# Mutating a minibinder against a sigma-70 factor

The target is a sigma-70 factor from Streptosporangiaceae, a protein that directs bacterial RNA polymerase to promoters. Its binding site is mostly helical, with nonpolar patches among charged side chains.

Target sequence: MGQSERKQRFEEIYRAHYPALLGYVRRRTDSADDAADVLAEAFMTAWRRLEDVPPDEETRLWLYGVARRVLANHHRDTGRRGALALKLRAELASWSEAAVEQDPSAVRTAFGRLSPADRELLSLVGWEGLGASEIAKVVGRPPSVVRLRLHRARKRLAKELNSAELDLSVYGSRAVSLAKGES

Starting binder, 90 residues in three helices: MSKREEYLEFLEEVLDRILKRAEKIGDPEFVKFISEIIKPVYEAFKEFLEENPDISLAKALKRIIEIPDEFGYLILAFEALKKEKKKKKK

Here is the predicted structure of the unmutated complex.
């Protein structure tokens, strides 16, 4: 593959998957700077291993797997920032100025009480929209193990939710407010 | 394709994935509930883009990415509570 074709394919991957991968990373980092650094490293890994990036639907799962490994090692790698990381930090700078969220909802509170492992599995379902076989590819475990752990994570979430009064319509109203740019 | 059309396409893809996740739960009333939220979300974002023609990509994407946060909690809670309701029914 020539350098021009290689660059074009990478740009297609970046454009197609930048929003999903940014969402994945943002939900798992504490700052916009950390999100930018992890996101940049994930895409640089894709560039370095472009011949290994699978086609079609599996591209996103592969990228999630890379990002997940980058997140696990983020605080242990203090190397220099490349050009992409600096660019993404600048682009995401406005995200650190987001309005202060008020008291967390009952569902957010219940979710926060779960173990990190349970939260990650449920996050892959709830936000990344993955089923057990897709999650298995991302986390590198057999699908049967993932299905069992998901079942248990859901039961633990239900237990936490049963101790709270829930108004699910609140989440619809908040989604509309976010679309308008209101908190 | 204009920037406005591109941002709207991103949101449509996000909302379609949300609806498909809701459909997998297999509860028609929940699907209707989600569908009734999706439409005003799309229209609100469309109006926001019309009011903010110079919005940066980063600011537009922030909203597109944050919208799934609320639906993710909604879907996870409904799925968990559905199993508990089956246990309480006699």
């Amino acid at each position: 593959m020539g350098q021009s074709e290689r660059k074009q394919r990478f740009e297609e991957i970046y454009r197609a998957h930048y929003p999903a991968l940014l969402g994945y990373v943002r939900r798992r980092t504490d700052s916009a700077d950390d999100a930018a650094d992890v996101l940049a490293e994930a895409f640089m890994t894709a560039w370095r291993r472009l011949e290994d990036v699978p086609p079609d639907e599996e591209t996103r799962l592969w990228l999630y797997g890379v990002a997940r490994r980058v997140l696990a090692n983020h605080h242990r790698d203090t190397g220099r920032r490349g050009a992409l990381a600096l660019k993404l930090r600048a682009e995401l700078a406005s995200w650190s100025e987001a309005a202060v969220e008020q008291d967390p909802s009952a569902v957010r509170t219940a979710f926060g009480r779960l173990s990190p492992a349970d939260r990650e599995l449920l996050s892959l379902v709830g936000w990344e929209g993955l089923g057990a076989s897709e999650i298995a590819k991302v986390v590198g475990r057999p699908p049967s193990v993932v299905r069992l752990r998901l079942h248990r994570a859901r039961k633990r979430l239900a237990k936490e939710l049963n101790s709270a009064e829930l108004d699910l319509s609140v989440y619809g109203s908040r989604a509309v407010s976010l679309a308008k740019g209101e908190s | 394709m204009s920037k406005r059309e591109e941002y709207l396409e991103f949101l449509e893809e996000v909302l379609d994935r949300i609806l498909k996740r809701a459909e997998k739960i297999g509860d028609p009333e929940f699907v209707k509930f989600i569908s009734e939220i999706i439409k005003p979300v799309y229209e609100a974002f469309k109006e926001f883009l019309e009011e903010n023609p110079d919005i940066s990509l980063a600011k537009a994407l922030k909203r597109i990415i944050e919208i799934p946060d609320e639906f993710g909690y909604l879907i996870l809670a409904f799925e968990a509570l559905k199993k508990e309701k089956k246990k309480k029914k006699k």

Every structure and outcome here comes from prediction rather than experiment. Each design mutates the parent, the best binder so far. Mutated residues always belong to the binder, and the partners they touch belong to the target.

## 1. p.Lys62Ser

Lys62, on helix 3, lies against target Trp95. Shortening it to serine is predicted to weaken binding. Serine still reaches the tryptophan, but probably covers less of its ring than lysine's long hydrocarbon stem does.

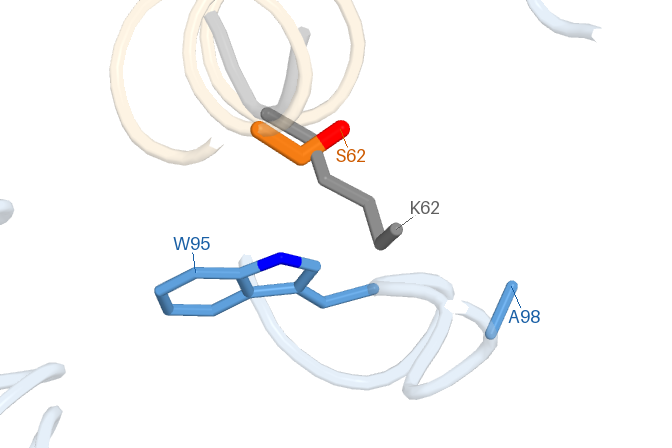
p.Lys62Ser near target Trp95 and Ala98, with the old side chain gray, the new one orange and target residues blue. Only one of the repeated predictions is pictured each time, with dashes for its possible hydrogen bonds; only those that persist from model to model count as bonds in the text.

## 2. p.Phe33Ala

Phe33, on helix 2, rests on target Leu168. Alanine is predicted to be harmless, but without a gain the parent stays. Ala33 only grazes Leu168, while binder Leu74 and Phe78 pick up target Leu166, perhaps compensating.

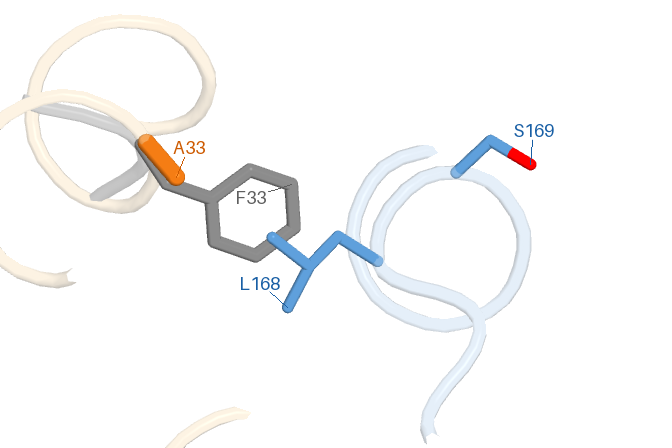
p.Phe33Ala beside target Leu168 and Ser169.

## 3. p.Leu57Arg

Leu57, on helix 3, has no lasting contact with the target. Arginine is predicted to be helpful, and this design becomes the parent. Arg57 finds no stable partner either, so the contacts do not explain the gain.

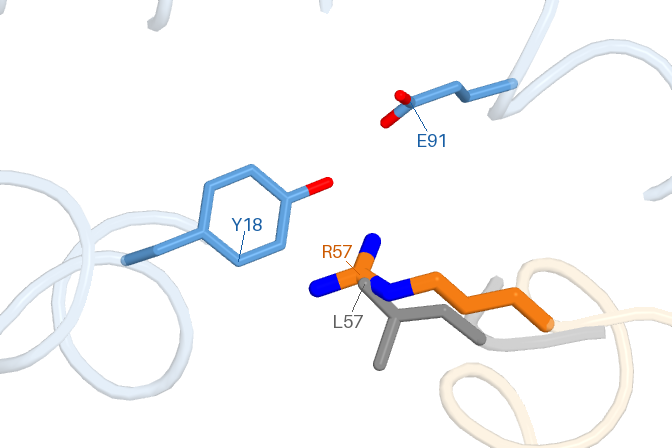
p.Leu57Arg with target Tyr18 and Glu91.

## 4. p.Ile67Met/p.Leu76Ile

On helix 3, Ile67 touches target Ala179, and Leu76 sits among Phe111, Leu122, Val125, Gly126 and Trp127. The pair is predicted to be harmless and is not kept. Met67 loses its contact, while Ile76 trades Val125 and Gly126 for Leu157. An equally large nonpolar side chain seems to serve this patch.

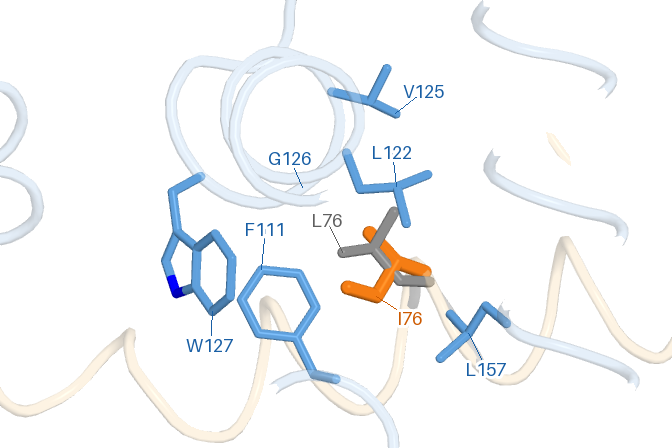
p.Leu76Ile among target Phe111, Leu122, Trp127 and Leu157.

## 5. p.Arg17Gly/p.Arg21Asp/p.Glu66Ala/p.Leu76Ala

On helix 1, Arg17 has no regular partner, and Arg21 hydrogen-bonds to the target backbone at Gly126 and Trp127. Glu66 brushes Arg26 and Leu178, and Leu76 fills its nonpolar patch.

Together the mutations are predicted to be harmful. Asp21 loses the hydrogen bonds, and Ala76 reaches only Phe111. Either loss could contribute, as could a helix-loosening glycine.

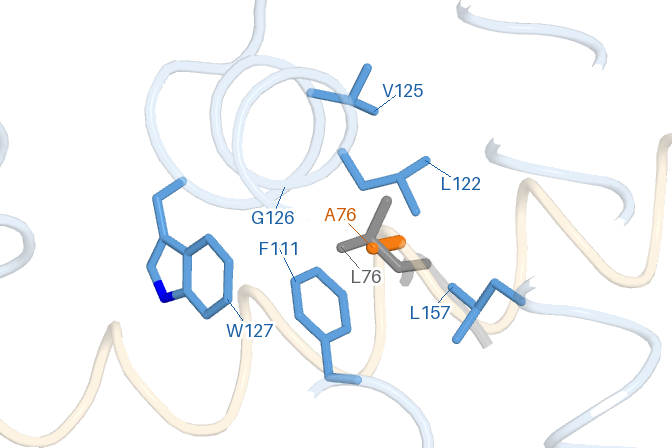
p.Leu76Ala among target Phe111, Leu122, Val125 and Trp127.

## 6. p.Ile65Asn/p.Gly72Asn

On helix 3, Ile65 touches target Pro19 and Trp95 and makes a backbone hydrogen bond to Arg26. Gly72 skims Gly126 and Trp127.

The two asparagines are predicted to strengthen binding and are carried forward. Asn65 keeps the Arg26 bond and adds one to the Pro19 backbone, while Asn72 settles against Gly126 and Trp127. An amide suits exposed backbone, and a side chain can fill space that glycine leaves empty, so either may be responsible.

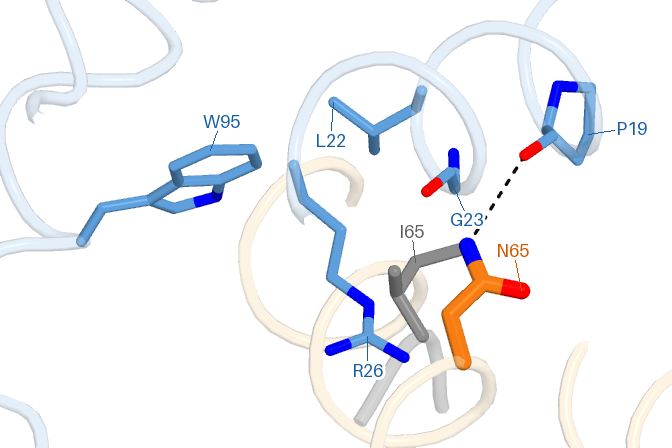
p.Ile65Asn with target Pro19, Gly23, Arg26 and Trp95.

## 7. p.Arg21Glu/p.Val41Gly/p.Ala58Asp/p.Phe78Leu

Arg21 bonds to the target backbone at Val125 and Gly126, and Val41, on helix 2, covers Ala175 and Val176. On helix 3, the Ala58 backbone bonds to Trp95, and Phe78 meets Leu166 and Leu168.

This set is predicted to be very harmful. The binder can no longer be placed reliably, so new contacts cannot be read. Lost packing at position 41 and a charge pressed against Trp95 are possible causes.

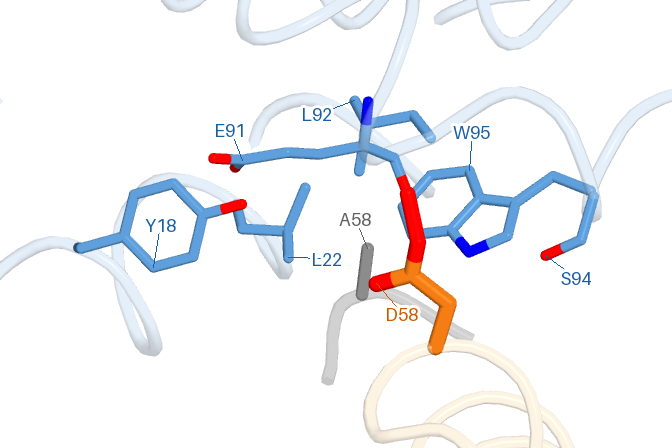
p.Ala58Asp near target Tyr18, Glu91, Leu92 and Trp95.

## 8. p.Leu74Met/p.Ala80Ile

Along helix 3, Leu74 contacts target Leu168 and Tyr171, and Ala80 nestles against Arg154, Leu157 and Ala158. The pair is predicted to weaken binding. Met74 loses Leu168, and Ile80 exchanges Arg154 for Leu161. Branched isoleucine may crowd a close approach between helices, though this design cannot separate the two mutations.

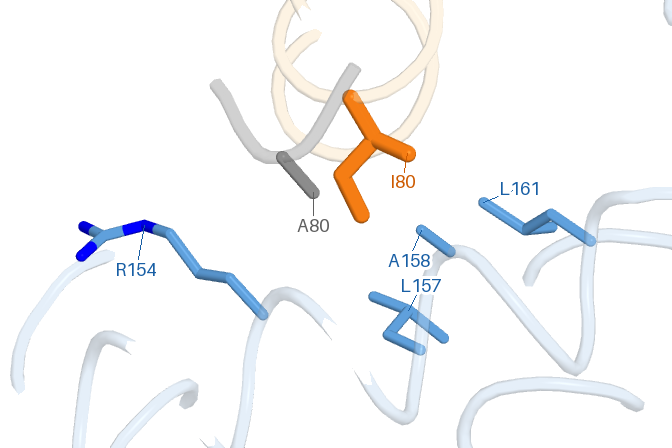
p.Ala80Ile facing target Arg154, Leu157, Ala158 and Leu161.

## 9. p.Ala58Val/p.Lys59Thr/p.Asn65Tyr/p.Asp69Trp

On helix 3, Ala58 hydrogen-bonds to target Trp95, and Asn65 to Pro19 and Arg26. Lys59 forms a salt bridge with Glu97, while Asp69 forms one with Arg26 and also bonds to Trp127.

The mutations are predicted to weaken binding greatly. Val58 gains packing, Thr59 bonds to Ser94 and Trp69 leans on Arg27 and Trp127, but Tyr65 disengages and both salt bridges vanish. Added bulk apparently cannot replace this polar network.

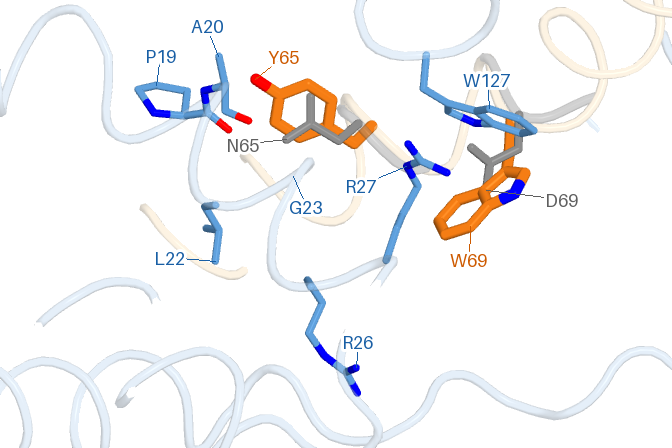
p.Asn65Tyr/p.Asp69Trp with target Pro19, Arg26, Arg27 and Trp127.

## 10. p.Leu74Met

Leu74, against target Leu168 and Tyr171, now changes alone. Methionine is predicted to be harmful. It keeps both partners, but other contacts shift: binder Arg21, for example, loses its bond to target Val125. The more flexible side chain may fit this parent less well.

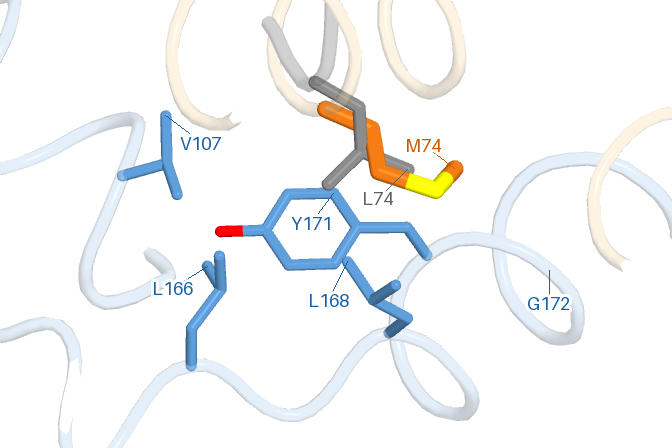
p.Leu74Met near target Val107, Leu168 and Tyr171.

## 11. p.Ala44Met/p.Phe48His/p.Asn72Asp/p.Tyr73Trp

Ala44 and Phe48, on helix 2, cover target Ala179 through Gly181. Asn72 touches Gly126 and Trp127, and Tyr73 lies among Val107, Arg108, Phe111 and Trp127.

The combination is predicted to be severely harmful, and no trustworthy bound arrangement emerges. Tryptophan may overfill the tyrosine's space, but any of the four could contribute.

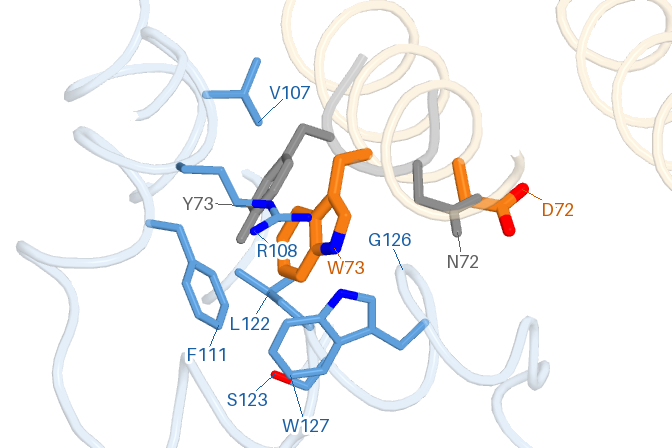
p.Asn72Asp/p.Tyr73Trp with target Val107, Arg108, Phe111 and Trp127.

## 12. p.Ser56Gln/p.Arg63Leu/p.Tyr73His/p.Glu79Gln

Ser56, in a loop, grazes target Glu91 and Ser94. On helix 3, Arg63 bonds to the Leu178 backbone, Tyr73 sits by Phe111 and Trp127, and Glu79 pairs with Arg154.

These changes are predicted to weaken binding sharply. Gln56 bonds to Ser94 and His73 keeps the tyrosine's neighbours, but the Leu178 bond and Arg154 salt bridge go. Those losses and the smaller, more polar ring may all matter.

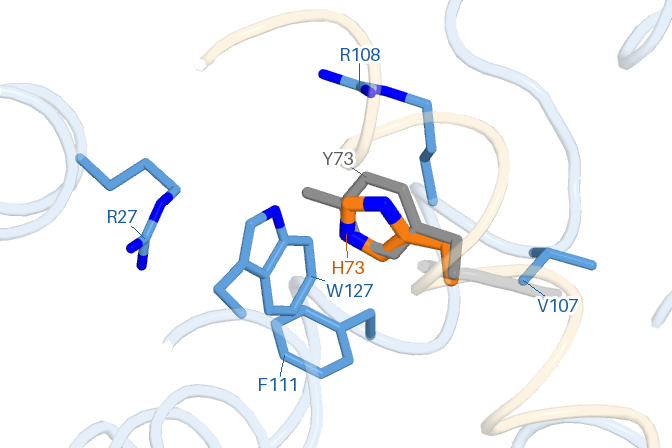
p.Tyr73His among target Val107, Arg108, Phe111 and Trp127.

## 13. p.Phe10Leu/p.Phe71Leu/p.Leu74Met/p.Ala77Gly

Phe10, on helix 1, touches target Pro19. On helix 3, Phe71 meets Ala175, Leu74 meets Leu168 and Tyr171, and Ala77 meets Val107.

The set is predicted to be helpful and becomes the parent. Leu10 loses contact, Leu71 and Met74 keep their partners, and Gly77 makes only glancing contacts. Binder Glu70 gains a hydrogen bond to target Ser105. Since Met74 alone is unfavourable, smaller neighbours may give it room, or the other mutations may outweigh its cost.

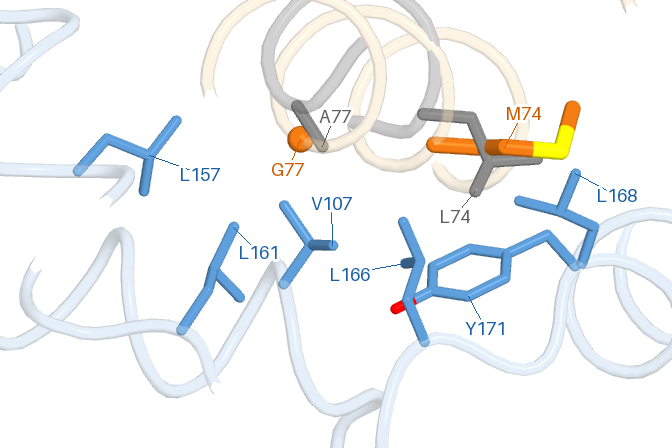
p.Leu74Met/p.Ala77Gly with target Val107, Leu161, Leu168 and Tyr171.

## 14. p.Lys59Arg/p.Glu66Val

Lys59 touches target Ser94 and pairs with Glu97, while Glu66 lies against Arg26. The mutations are predicted to be harmless, and the parent stays. Arginine preserves the salt bridge and valine still touches Arg26, suggesting that position 66 need not be charged.

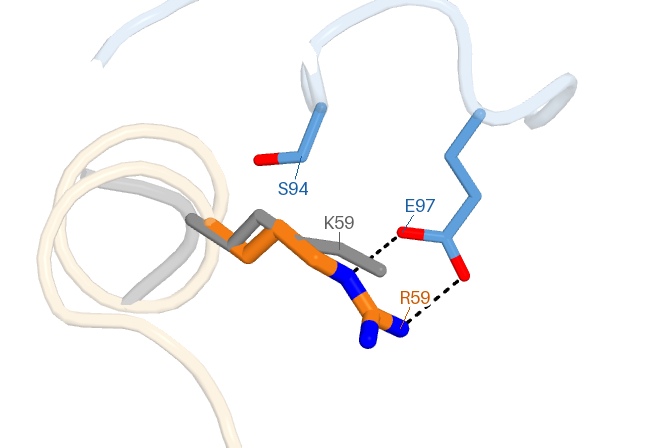
p.Lys59Arg beside target Ser94 and Glu97.

## 15. p.Lys62Glu/p.Glu66Leu/p.Asn72Ser/p.Ala80Ile

Lys62 rests on target Trp95, Glu66 on Arg26, and Ala80 on Leu157 and Ala158. Asn72 bonds to the Gly126 backbone.

This combination is predicted to be very harmful. All these contacts persist and Ile80 adds Leu161, yet binder Asn65 loses its bonds to target Pro19 and Arg26. Bulk at position 80 may displace the helix, although losing Lys62 is also suspect after design 1.

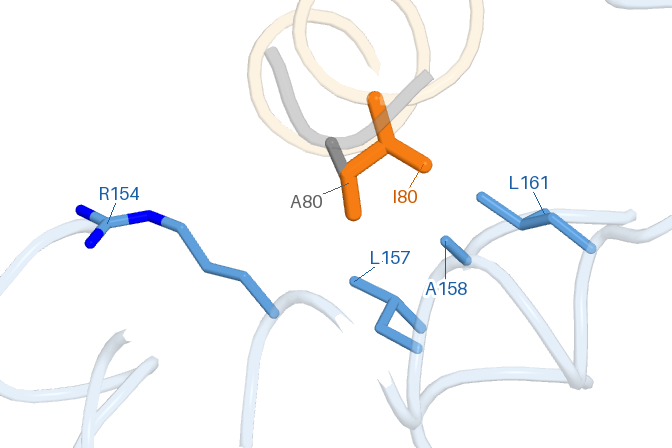
p.Ala80Ile with target Arg154, Leu157, Ala158 and Leu161.

## 16. p.Ile37Leu/p.Asp69Trp/p.Glu70Ile/p.Tyr73Val

Ile37, on helix 2, covers target Gly172. Asp69 bonds to Arg26 and Trp127, Glu70 bonds to Ser105, and Tyr73 spans Val107, Arg108, Phe111 and Trp127.

The set is predicted to weaken binding greatly. Leu37 keeps its contact, but Trp69 and Ile70 trade polar bonds for packing, and Val73 misses Arg108 and Phe111. Binder Asn65 also loses its hydrogen bonds, so the damage probably spreads along helix 3.

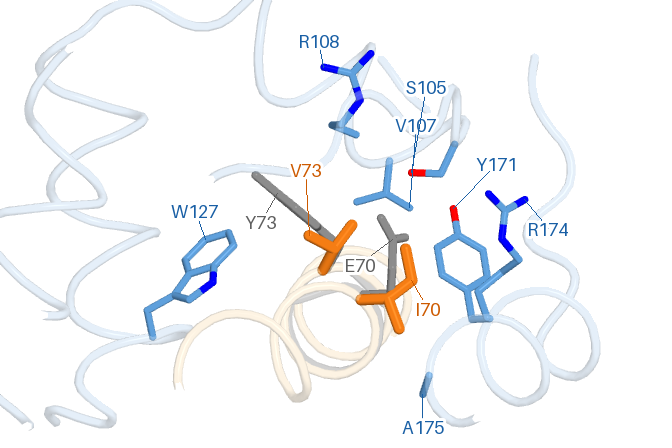
p.Glu70Ile/p.Tyr73Val with target Ser105, Arg108, Trp127 and Tyr171.

## 17. p.Asp69Asn/p.Asn72Tyr

Asp69 pairs with target Arg26 and bonds to Trp127, while Asn72 bonds to the Gly126 backbone. The changes are predicted to be harmless and are not adopted. Asn69 loses the salt bridge but keeps the Trp127 bond, and Tyr72 lies over Gly126 and Trp127. That bond may matter more than the charge, or the tyrosine may compensate.

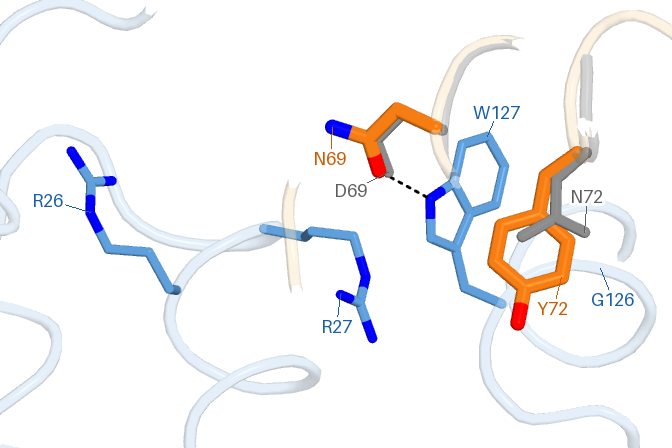
p.Asp69Asn/p.Asn72Tyr with target Arg26, Arg27, Gly126 and Trp127.

## 18. p.Ile37Thr

Ile37 sits over target Gly172. Threonine is predicted to be harmless, leaving the parent in place. It keeps the contact, probably because a smaller branched side chain suffices here.

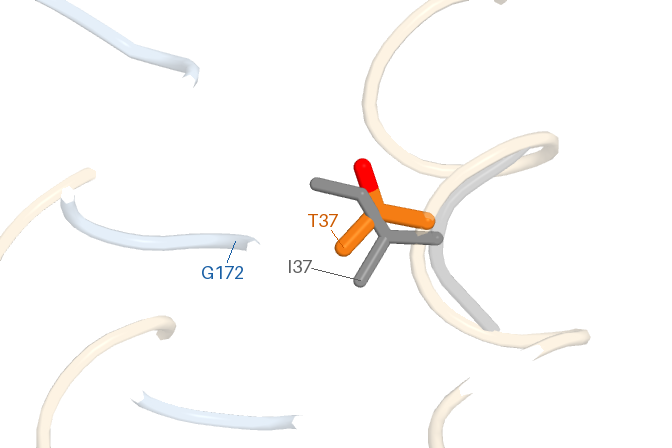
p.Ile37Thr over target Gly172.

## The best design and what the target wants

Design 13 is the best overall and is predicted to bind far better than the start. It carries p.Phe10Leu/p.Leu57Arg/p.Ile65Asn/p.Phe71Leu/p.Gly72Asn/p.Leu74Met/p.Ala77Gly.

Final sequence: MSKREEYLELLEEVLDRILKRAEKIGDPEFVKFISEIIKPVYEAFKEFLEENPDISRAKALKRINEIPDELNYMILGFEALKKEKKKKKK

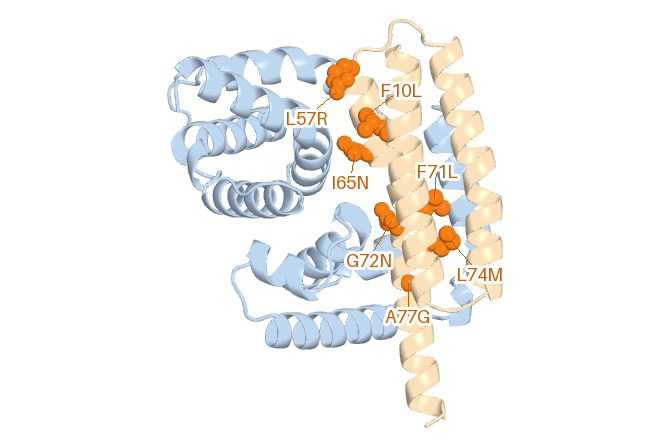
The final complex, with the target pale blue, the binder pale orange and side chains that differ from the start as orange spheres.

Helix 3 carries most of the interface. At its centre, the predictions favor tyrosine at binder position 73 and leucine or isoleucine at 76, against target Phe111 and Trp127. Nearby they favor polar residues: asparagine at 65, aspartate or asparagine at 69, and asparagine or tyrosine at 72. They also favor Lys62 against target Trp95, a positive charge at 59, a small residue at 80 and, for unclear reasons, Arg57. Most of these preferences are inferred from grouped mutations.

Binder positions 33 and 37 tolerate smaller side chains, while Met74 fares well only alongside Leu10, Leu71 and Gly77. The predictions disfavor combinations that replace Tyr73, cut Leu76 to alanine, put an acid at 21 or isoleucine at 80, or exchange the polar contacts at 65 and 69 for large aromatic rings.